# Fitting a minibinder to a helix and loop on a Geomonas glycoside hydrolase

The target, a glycoside hydrolase family protein from Geomonas, posed a problem of mixed chemistry. Its site combined a helix bearing leucine and phenylalanine side chains with a loop bearing arginine and lysine. A binder had to cover nonpolar surface while leaving nearby charges and backbone groups either paired or in contact with water.

Target sequence: MTVSDDGVRFIWKEEYAPGVSERLHWPGGASGVTLGAGYDMKTRSKQQVLADLLKAGIHPDVSTKAACGAGLSGEGAETFVLLHRKMLVLNQQQATALLKLILPGYEKVVRQGVHVSLLQQEYDALVSFSYNPGGRFKKVATCINEGRIRDAMAVITSANTSGGKVLAGLVARRKREIELYLRGKYI

Starting minibinder, 66 residues: MSADEMAEEFLKKHGDIDPEGLRKFVAVLKGSNRAEAQAEVDKHRAEIAPNPALGKLFQKIIARLQ

Folding the sequences together gives this model.
Amino acid sequence: MTVSDDGVRFIWKEEYAPGVSERLHWPGGASGVTLGAGYDMKTRSKQQVLADLLKAGIHPDVSTKAACGAGLSGEGAETFVLLHRKMLVLNQQQATALLKLILPGYEKVVRQGVHVSLLQQEYDALVSFSYNPGGRFKKVATCINEGRIRDAMAVITSANTSGGKVLAGLVARRKREIELYLRGKYI
Amino acid sequence: MSADEMAEEFLKKHGDIDPEGLRKFVAVLKGSNRAEAQAEVDKHRAEIAPNPALGKLFQKIIARLQ
């Protein structure tokens, strides 16, 4: 299975930060140079980053320059972003194409964990959840595999903290993911 | 021409370089001796690489340090 077009738009709304994601940015800590909805260059070679940016429709000259951020993390990534965040601005088509290049990694997590048949909306919701599951993806998958759907939704609901604090944004996101899973509400 | 003036002239010609980021980097170089400033530039070689004119600017600034 692959995420539907409606699923891509749903995940976009959850992951894409207007005013930040269209430029090179640094999420903090040990993160790499990041672009779009979670395209992190830290673990990619310069050649892989260049190929991905070209596939996303980014101009070759800009793609070559941005790919110099590959492998950087922490302070190096921060310095790169501080100097170069005006280098490019993704348009909607480019940002969507870049999101589609990273989705297979999250789809793999869902396919490896969930062994029962899923409706398209259920698959799309689980891929969205896999972006930031708070260590709970395996438990959700176990519940689904055993037919315990109410328990699975309760585990999804519980994934609402960052650094030990409940975040209103995560609470709302979990509700949207549950409504997508249960009722096909893509919003 | 001071380091700050060089940086501002550079920014007029290089719209793809972030002014805040460049000014912060130049401030570090200005506050360093020549050996320290060169070490800082060398440490950030990958970050400078996208725009080779950055390297040239930084070498001009370093040449004016003690």
């Amino acid at each position: 299975m692959t995420v539907s077009d409606d699923g891509v738009r749903f995940i976009w709304k959850e992951e894409y930060a207007p005013g930040v994601s269209e430029r090179l940015h640094w999420p903090g800590g040990a993160s790499g140079v990041t672009l779009g909805a979670g395209y992190d260059m830290k673990t990619r070679s310069k050649q892989q980053v260049l190929a991905d940016l070209l596939k996303a429709g980014i101009h070759p000259d800009v793609s070559t320059k941005a790919a110099c951020g590959a492998g950087l993390s922490g302070e190096g990534a921060e310095t790169f972003v501080l100097l170069h965040r005006k280098m490019l601005v993704l348009n909607q088509q480019q940002a969507t194409a870049l999101l589609k290049l990273i989705l297979p990694g999250y789809e793999k997590v869902v396919r490896q964990g969930v062994h029962v048949s899923l409706l398209q909306q259920e698959y799309d919701a689980l891929v969205s959840f896999s972006y930031n599951p708070g260590g709970r993806f395996k438990k959700v998958a176990t519940c689904i595999n055993e037919g315990r759907i109410r328990d699975a939704m309760a585990v999804i609901t519980s994934a609402n903290t960052s650094g030990g604090k409940v975040l209103a944004g995560l609470v709302a996101r979990r509700k949207r993911e549950i409504e997508l899973y249960l009722r096909g509400k893509y919003i | 021409m001071s380091a700050d003036e060089m940086a501002e002239e550079f920014l007029k010609k290089h719209g793809d370089i972030d002014p805040e980021g460049l000014r912060k980097f130049v401030a570090v170089l200005k506050g360093s001796n020549r050996a320290e400033a060169q070490a800082e530039v060398d440490k950030h070689r990958a970050e400078i690489a996208p725009n080779p004119a950055l390297g040239k600017l930084f070498q001009k600034i370093i040449a004016r340090l003690q």

All structures and binding effects described here were predicted by computation, and none was measured. Each variant made one substitution in the parent, meaning the best binder design up to that point.

## 1. Leu54→Ala

Leu54, in the binder's fourth helix, only grazed target His84. Shortening it to alanine sharply reduced predicted binding, and the variant could not be placed reliably on the target. So slight a contact did not explain the loss, although leucine may have supported the binder's own fold.

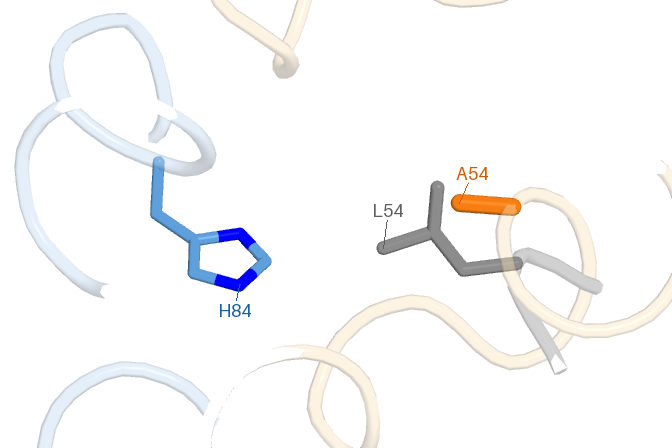
Leu54→Ala near target His84, with the old side chain in gray, the new one in orange and the target in blue. These views use one predicted model apiece and draw its polar contacts as dashes; the text counts only contacts that most of the models share.

## 2. Pro19→Ser

Pro19, at the start of the binder's second helix, lay just within reach of target Lys86. With serine, predicted binding was reduced. The new residue made no consistent target contact, and proline's ring may have been useful for restricting the local backbone.

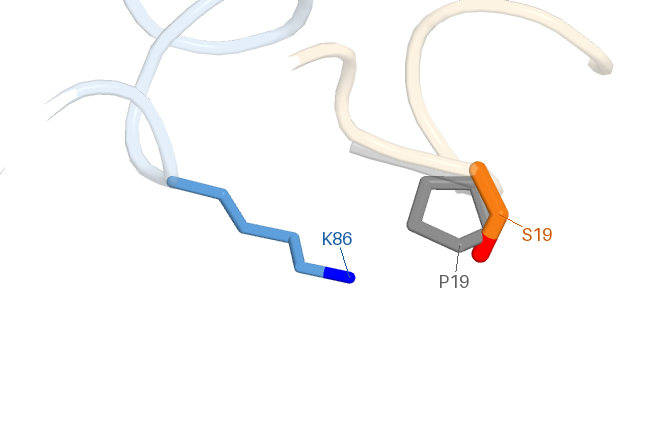
Pro19→Ser beside target Lys86.

## 3. Asp18→Asn

The binder's loop residue Asp18 rested against target Arg85 and formed a salt bridge with it, while its backbone hydrogen-bonded to that of target Leu83. Asparagine improved predicted binding, and this variant became the parent.

Asn18 kept the backbone bond, added a hydrogen bond to the backbone of target Leu82, and settled against target Leu83 and Lys86. Target Arg85 lost its salt bridges to both binder position 18 and binder Glu20. Unlike a carboxylate, an amide can donate a hydrogen bond to a backbone carbonyl, and that fit probably outweighed the lost charge pairs.

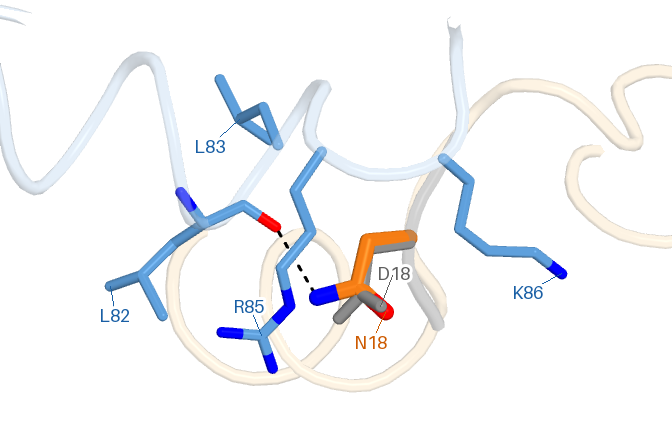
Asp18→Asn with target Leu82, Leu83, Arg85 and Lys86.

## 4. Ile17→His

In the same binder loop, Ile17 made glancing contact with target Leu83, His84 and Lys86. Predicted binding was greatly reduced by histidine, and no dependable bound arrangement emerged. The branched, nonpolar isoleucine may have braced the loop in a way that a polar ring could not.

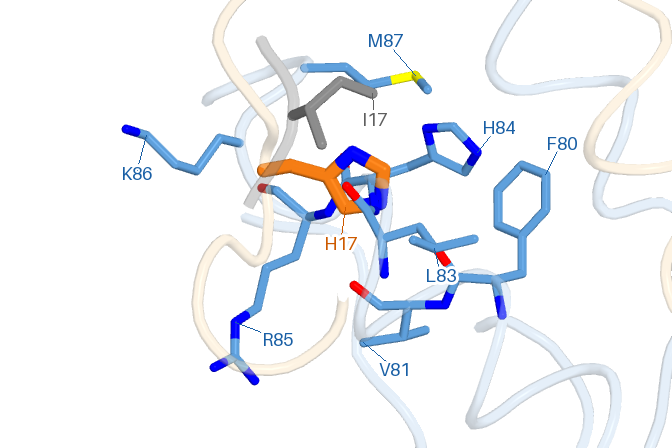
Ile17→His, overlaid on the parent's pose, with target residues including Leu83, His84 and Lys86.

## 5. Asp16→Gln

Asp16, also in this loop, formed a salt bridge with target Lys65 in the parent. Glutamine left predicted binding much reduced. It only brushed target Lys65, Leu83, His84, Lys86 and Met87, which suggested that a longer, neutral side chain was a poor replacement for a short acid near these lysines.

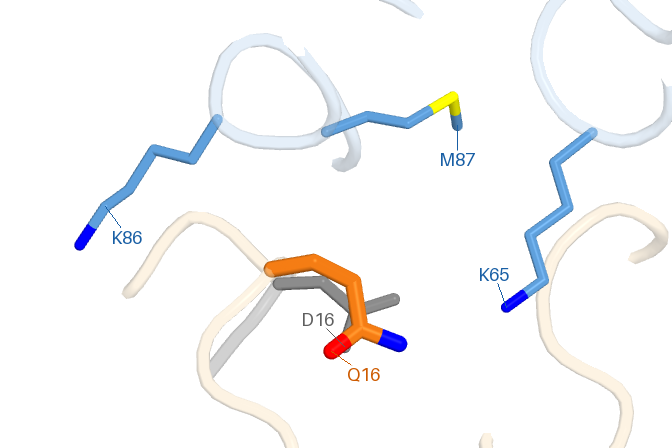
Asp16→Gln with target Lys65, Lys86 and Met87.

## 6. Pro19→Asp

Binder Pro19, with its faint contact to target Lys86, was next exchanged for aspartate. Predicted binding was reduced, even though Asp19 formed a salt bridge with that lysine. Together with the serine result, this pointed to proline's backbone constraint being worth more than an added charge pair.

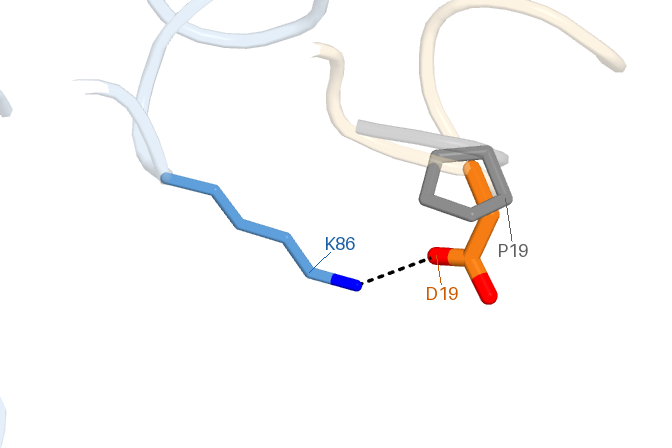
Pro19→Asp beside target Lys86.

## 7. Asn18→Met

Binder Asn18 hydrogen-bonded to the target backbone at Leu82 and Leu83 and leaned on target Leu83 and Lys86. Methionine caused a large reduction in predicted binding, leaving the binder's position uncertain. Its side chain could not donate a hydrogen bond, which probably cost the link to target Leu82.

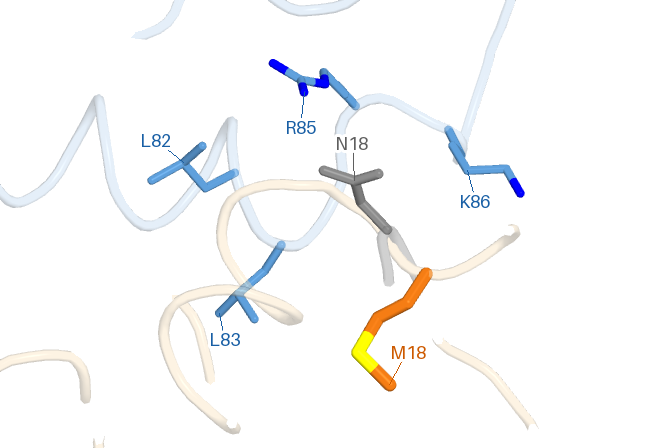
Asn18→Met, overlaid on the parent's pose, with target Leu82, Leu83, Arg85 and Lys86.

## 8. Asn18→Gly

Glycine removed the side chain of binder Asn18 from its place beside target Leu82, Leu83 and Lys86. Predicted binding was severely reduced, and no convincing complex was obtained. Backbone hydrogen bonding remained chemically possible, so the missing amide and a looser loop were the likelier causes.

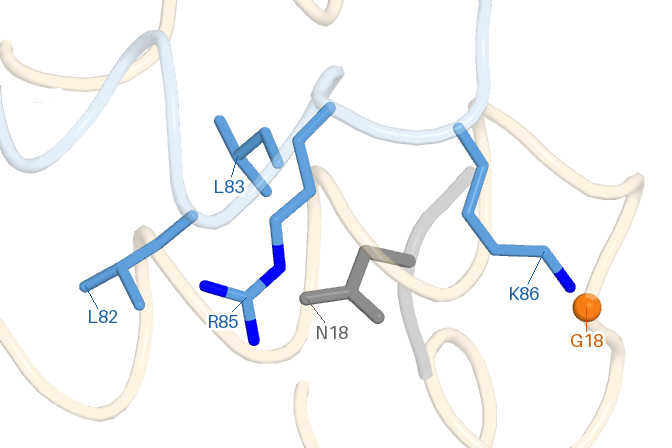
Asn18→Gly, superimposed on the parent's pose, with target Leu82, Leu83, Arg85 and Lys86.

## 9. Gly15→Asp

Gly15 sat in the binder loop at the fringe of the interface, just reaching target Lys86. With aspartate, predicted binding was essentially unchanged, and the parent was retained. Asp15 touched the lysine just as lightly, while binder Asn18 lost its packing against target Leu83. The acid apparently lay too far out to gain a partner.

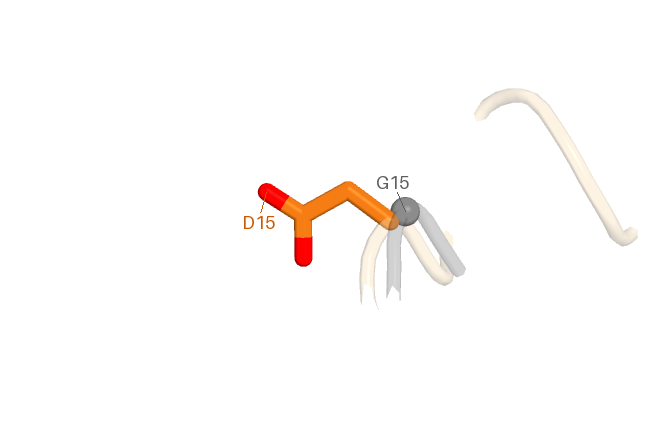
Gly15→Asp, with no target residue close enough to be drawn.

## 10. Pro50→Trp

Pro50, in the loop after the binder's third helix, nestled among target Lys65, Cys68, Phe80 and His84. Tryptophan greatly reduced predicted binding, and the model gave no trustworthy placement. The indole was probably too bulky for a spot that suited proline's compact ring.

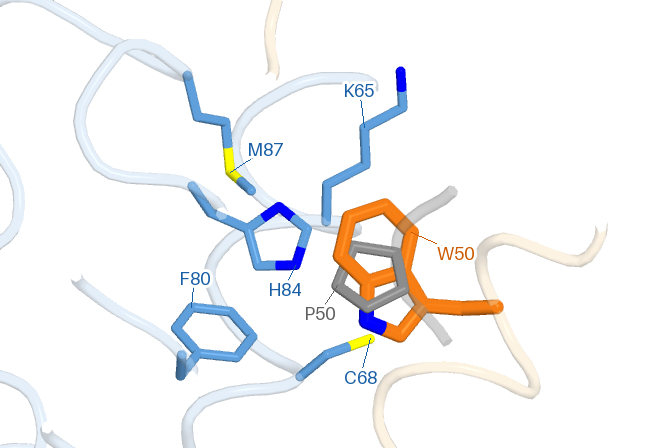
Pro50→Trp with target Lys65, Cys68, Phe80, His84 and Met87.

## 11. Gly15→Arg

Binder Gly15, in marginal contact with target Lys86, was changed to arginine. This reduced predicted binding. Arg15 still only skimmed the lysine, and binder Phe25 lost contact with target Thr79. Since aspartate had been tolerated, arginine's length or its positive charge near a basic target loop may have been responsible.

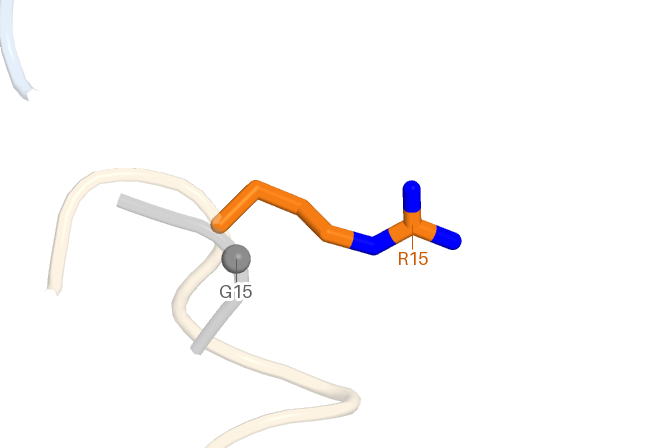
Gly15→Arg, with no target residue near enough to appear.

## 12. Asn18→Ile

Isoleucine replaced binder Asn18, the hydrogen-bonding partner of target Leu82 and Leu83. The reduction in predicted binding was large, and the bound geometry could not be established. Like methionine and glycine, isoleucine lacked a side-chain donor, strengthening the inference that the amide mattered.

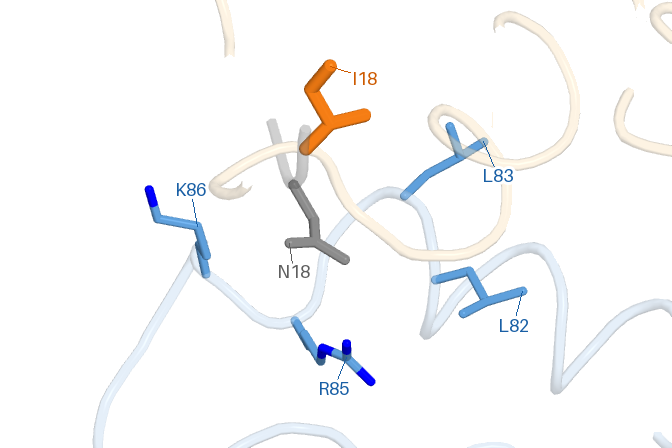
Asn18→Ile, laid over the parent's pose, with target Leu82, Leu83, Arg85 and Lys86.

## 13. Glu47→Ser

Glu47, in the binder's third helix, lay across target Leu72, Gly76, Thr79 and Phe80, and its backbone hydrogen-bonded to target His84. Predicted binding improved with serine, which was carried forward alongside Asn18 in the new parent.

Ser47 kept the bond to target His84 and the contact with target Phe80, and it added a hydrogen bond to the latter's backbone. Elsewhere, binder Leu22, Ala46 and Ala49 gained contacts with target Leu83, Leu72 and Cys68, respectively. Removing a long, charged side chain from a largely nonpolar patch probably let the surfaces fit more closely.

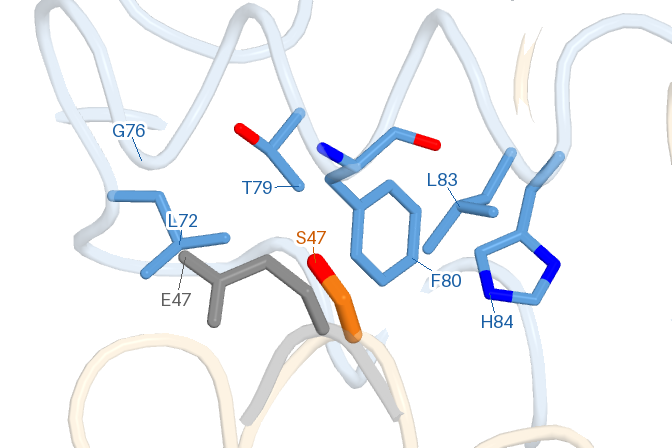
Glu47→Ser with target Leu72, Gly76, Thr79, Phe80, Leu83 and His84.

## 14. Asp16→Tyr

In the new parent, binder Asp16 made only light contact with target Lys65, Leu83, Lys86 and Met87. Tyrosine strongly reduced predicted binding.

Tyr16 also touched the target only lightly, but the interface shifted. Binder His44 and Ser47 gained hydrogen bonds to target Thr79 and Gly76, respectively, while binder Asn18 and Leu22 lost packing against target Leu83, and binder Ala46 left target Leu72. As with glutamine, a larger, neutral residue seemed ill-suited to this basic patch.

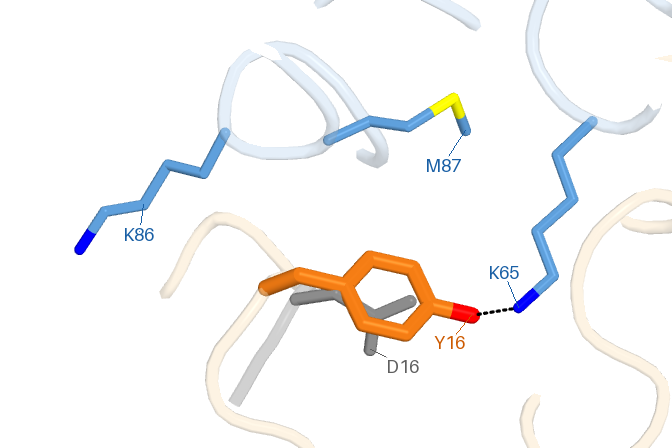
Asp16→Tyr with target Lys65, Lys86 and Met87.

## 15. Ser47→Tyr

Binder Ser47 sat against target Phe80, hydrogen-bonding to its backbone and to target His84. Predicted binding was much reduced with tyrosine. Tyr47 kept the backbone bond to target His84 but traded target Phe80 for contacts with Thr79 and Leu83, including a hydrogen bond to the threonine. Its ring probably held the hydroxyl too far out to do serine's job.

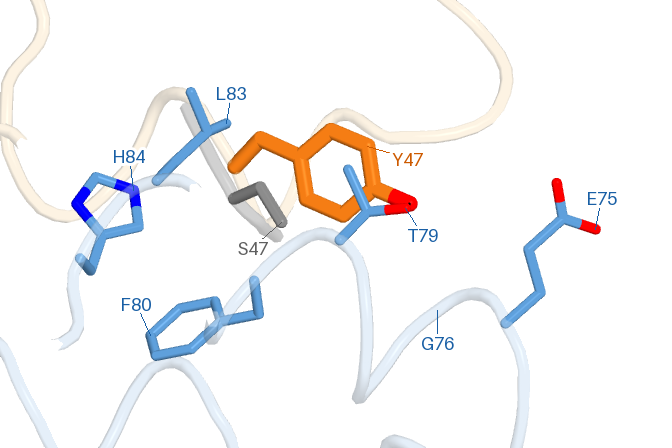
Ser47→Tyr with target Glu75, Gly76, Thr79, Phe80, Leu83 and His84.

## 16. Pro50→Asn

Binder Pro50 now touched target Met87 as well as Lys65, Cys68, Phe80 and His84. Asparagine brought a steep reduction in predicted binding.

Asn50 hydrogen-bonded to target His84 and the backbone of target Lys65, but lost target Phe80 and Met87. Binder Leu22, Phe25 and Ala46 also lost contacts. New hydrogen bonds, here and at binder His44 and Ser47, apparently could not replace the nonpolar fit.

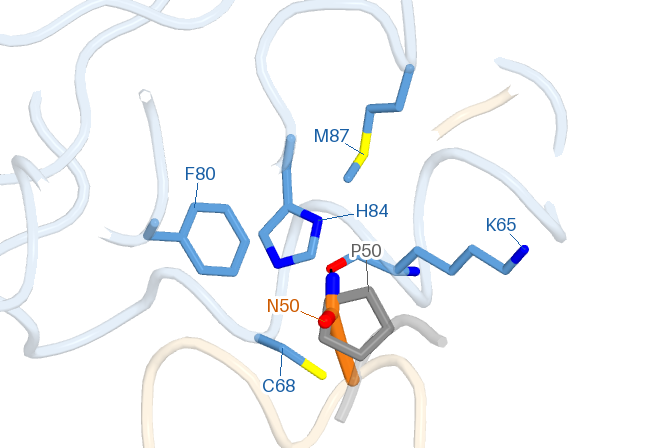
Pro50→Asn with target Lys65, Cys68, Phe80, His84 and Met87.

## 17. Pro50→Trp

Tryptophan was tried again, now in the Ser47 parent, where Pro50 met target Lys65, Cys68, Phe80, His84 and Met87. Predicted binding was greatly reduced. Trp50 kept those neighbors except Phe80, while binder Leu22 and Ala49 parted from target Leu83 and Cys68. Both replacements for proline thus lost target Phe80, suggesting that the small, rigid ring fitted this spot particularly well.

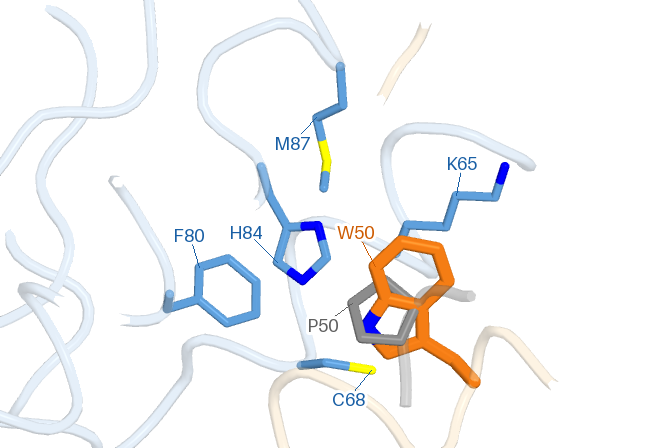
Pro50→Trp among target Lys65, Cys68, Phe80, His84 and Met87.

## The final design and what the target asked of it

The best design overall carried Asp18→Asn + Glu47→Ser. Its predicted binding was greatly improved over the start, and its interface was modelled with confidence.

Final sequence: MSADEMAEEFLKKHGDINPEGLRKFVAVLKGSNRAEAQAEVDKHRASIAPNPALGKLFQKIIARLQ

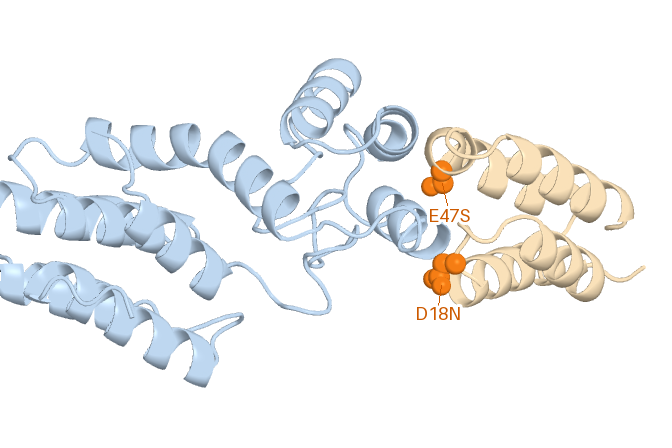
The final complex, with the target in pale blue, the binder in pale orange and the substituted side chains Asn18 and Ser47 as orange spheres.

The predictions favored an interface carried by compact residues at binder positions 18, 47 and 50. Position 18 called for an amide able to reach the backbone of target Leu82, position 47 for a small hydroxyl side chain at target Phe80, and position 50 for proline against target Cys68, Phe80 and His84. Binder Leu22, Phe25, Ala46 and Ala49 supplied nonpolar contacts around them, and binder Lys43 paired with target Glu75, although none of these was varied.

The predictions also favored keeping binder Asp16, Ile17, Pro19 and Leu54, despite their modest contacts. They argued against arginine at binder position 15, nonpolar residues or glycine at 18, bulky rings at 47 or 50, and giving up either Pro19 or Pro50 for an extra polar interaction.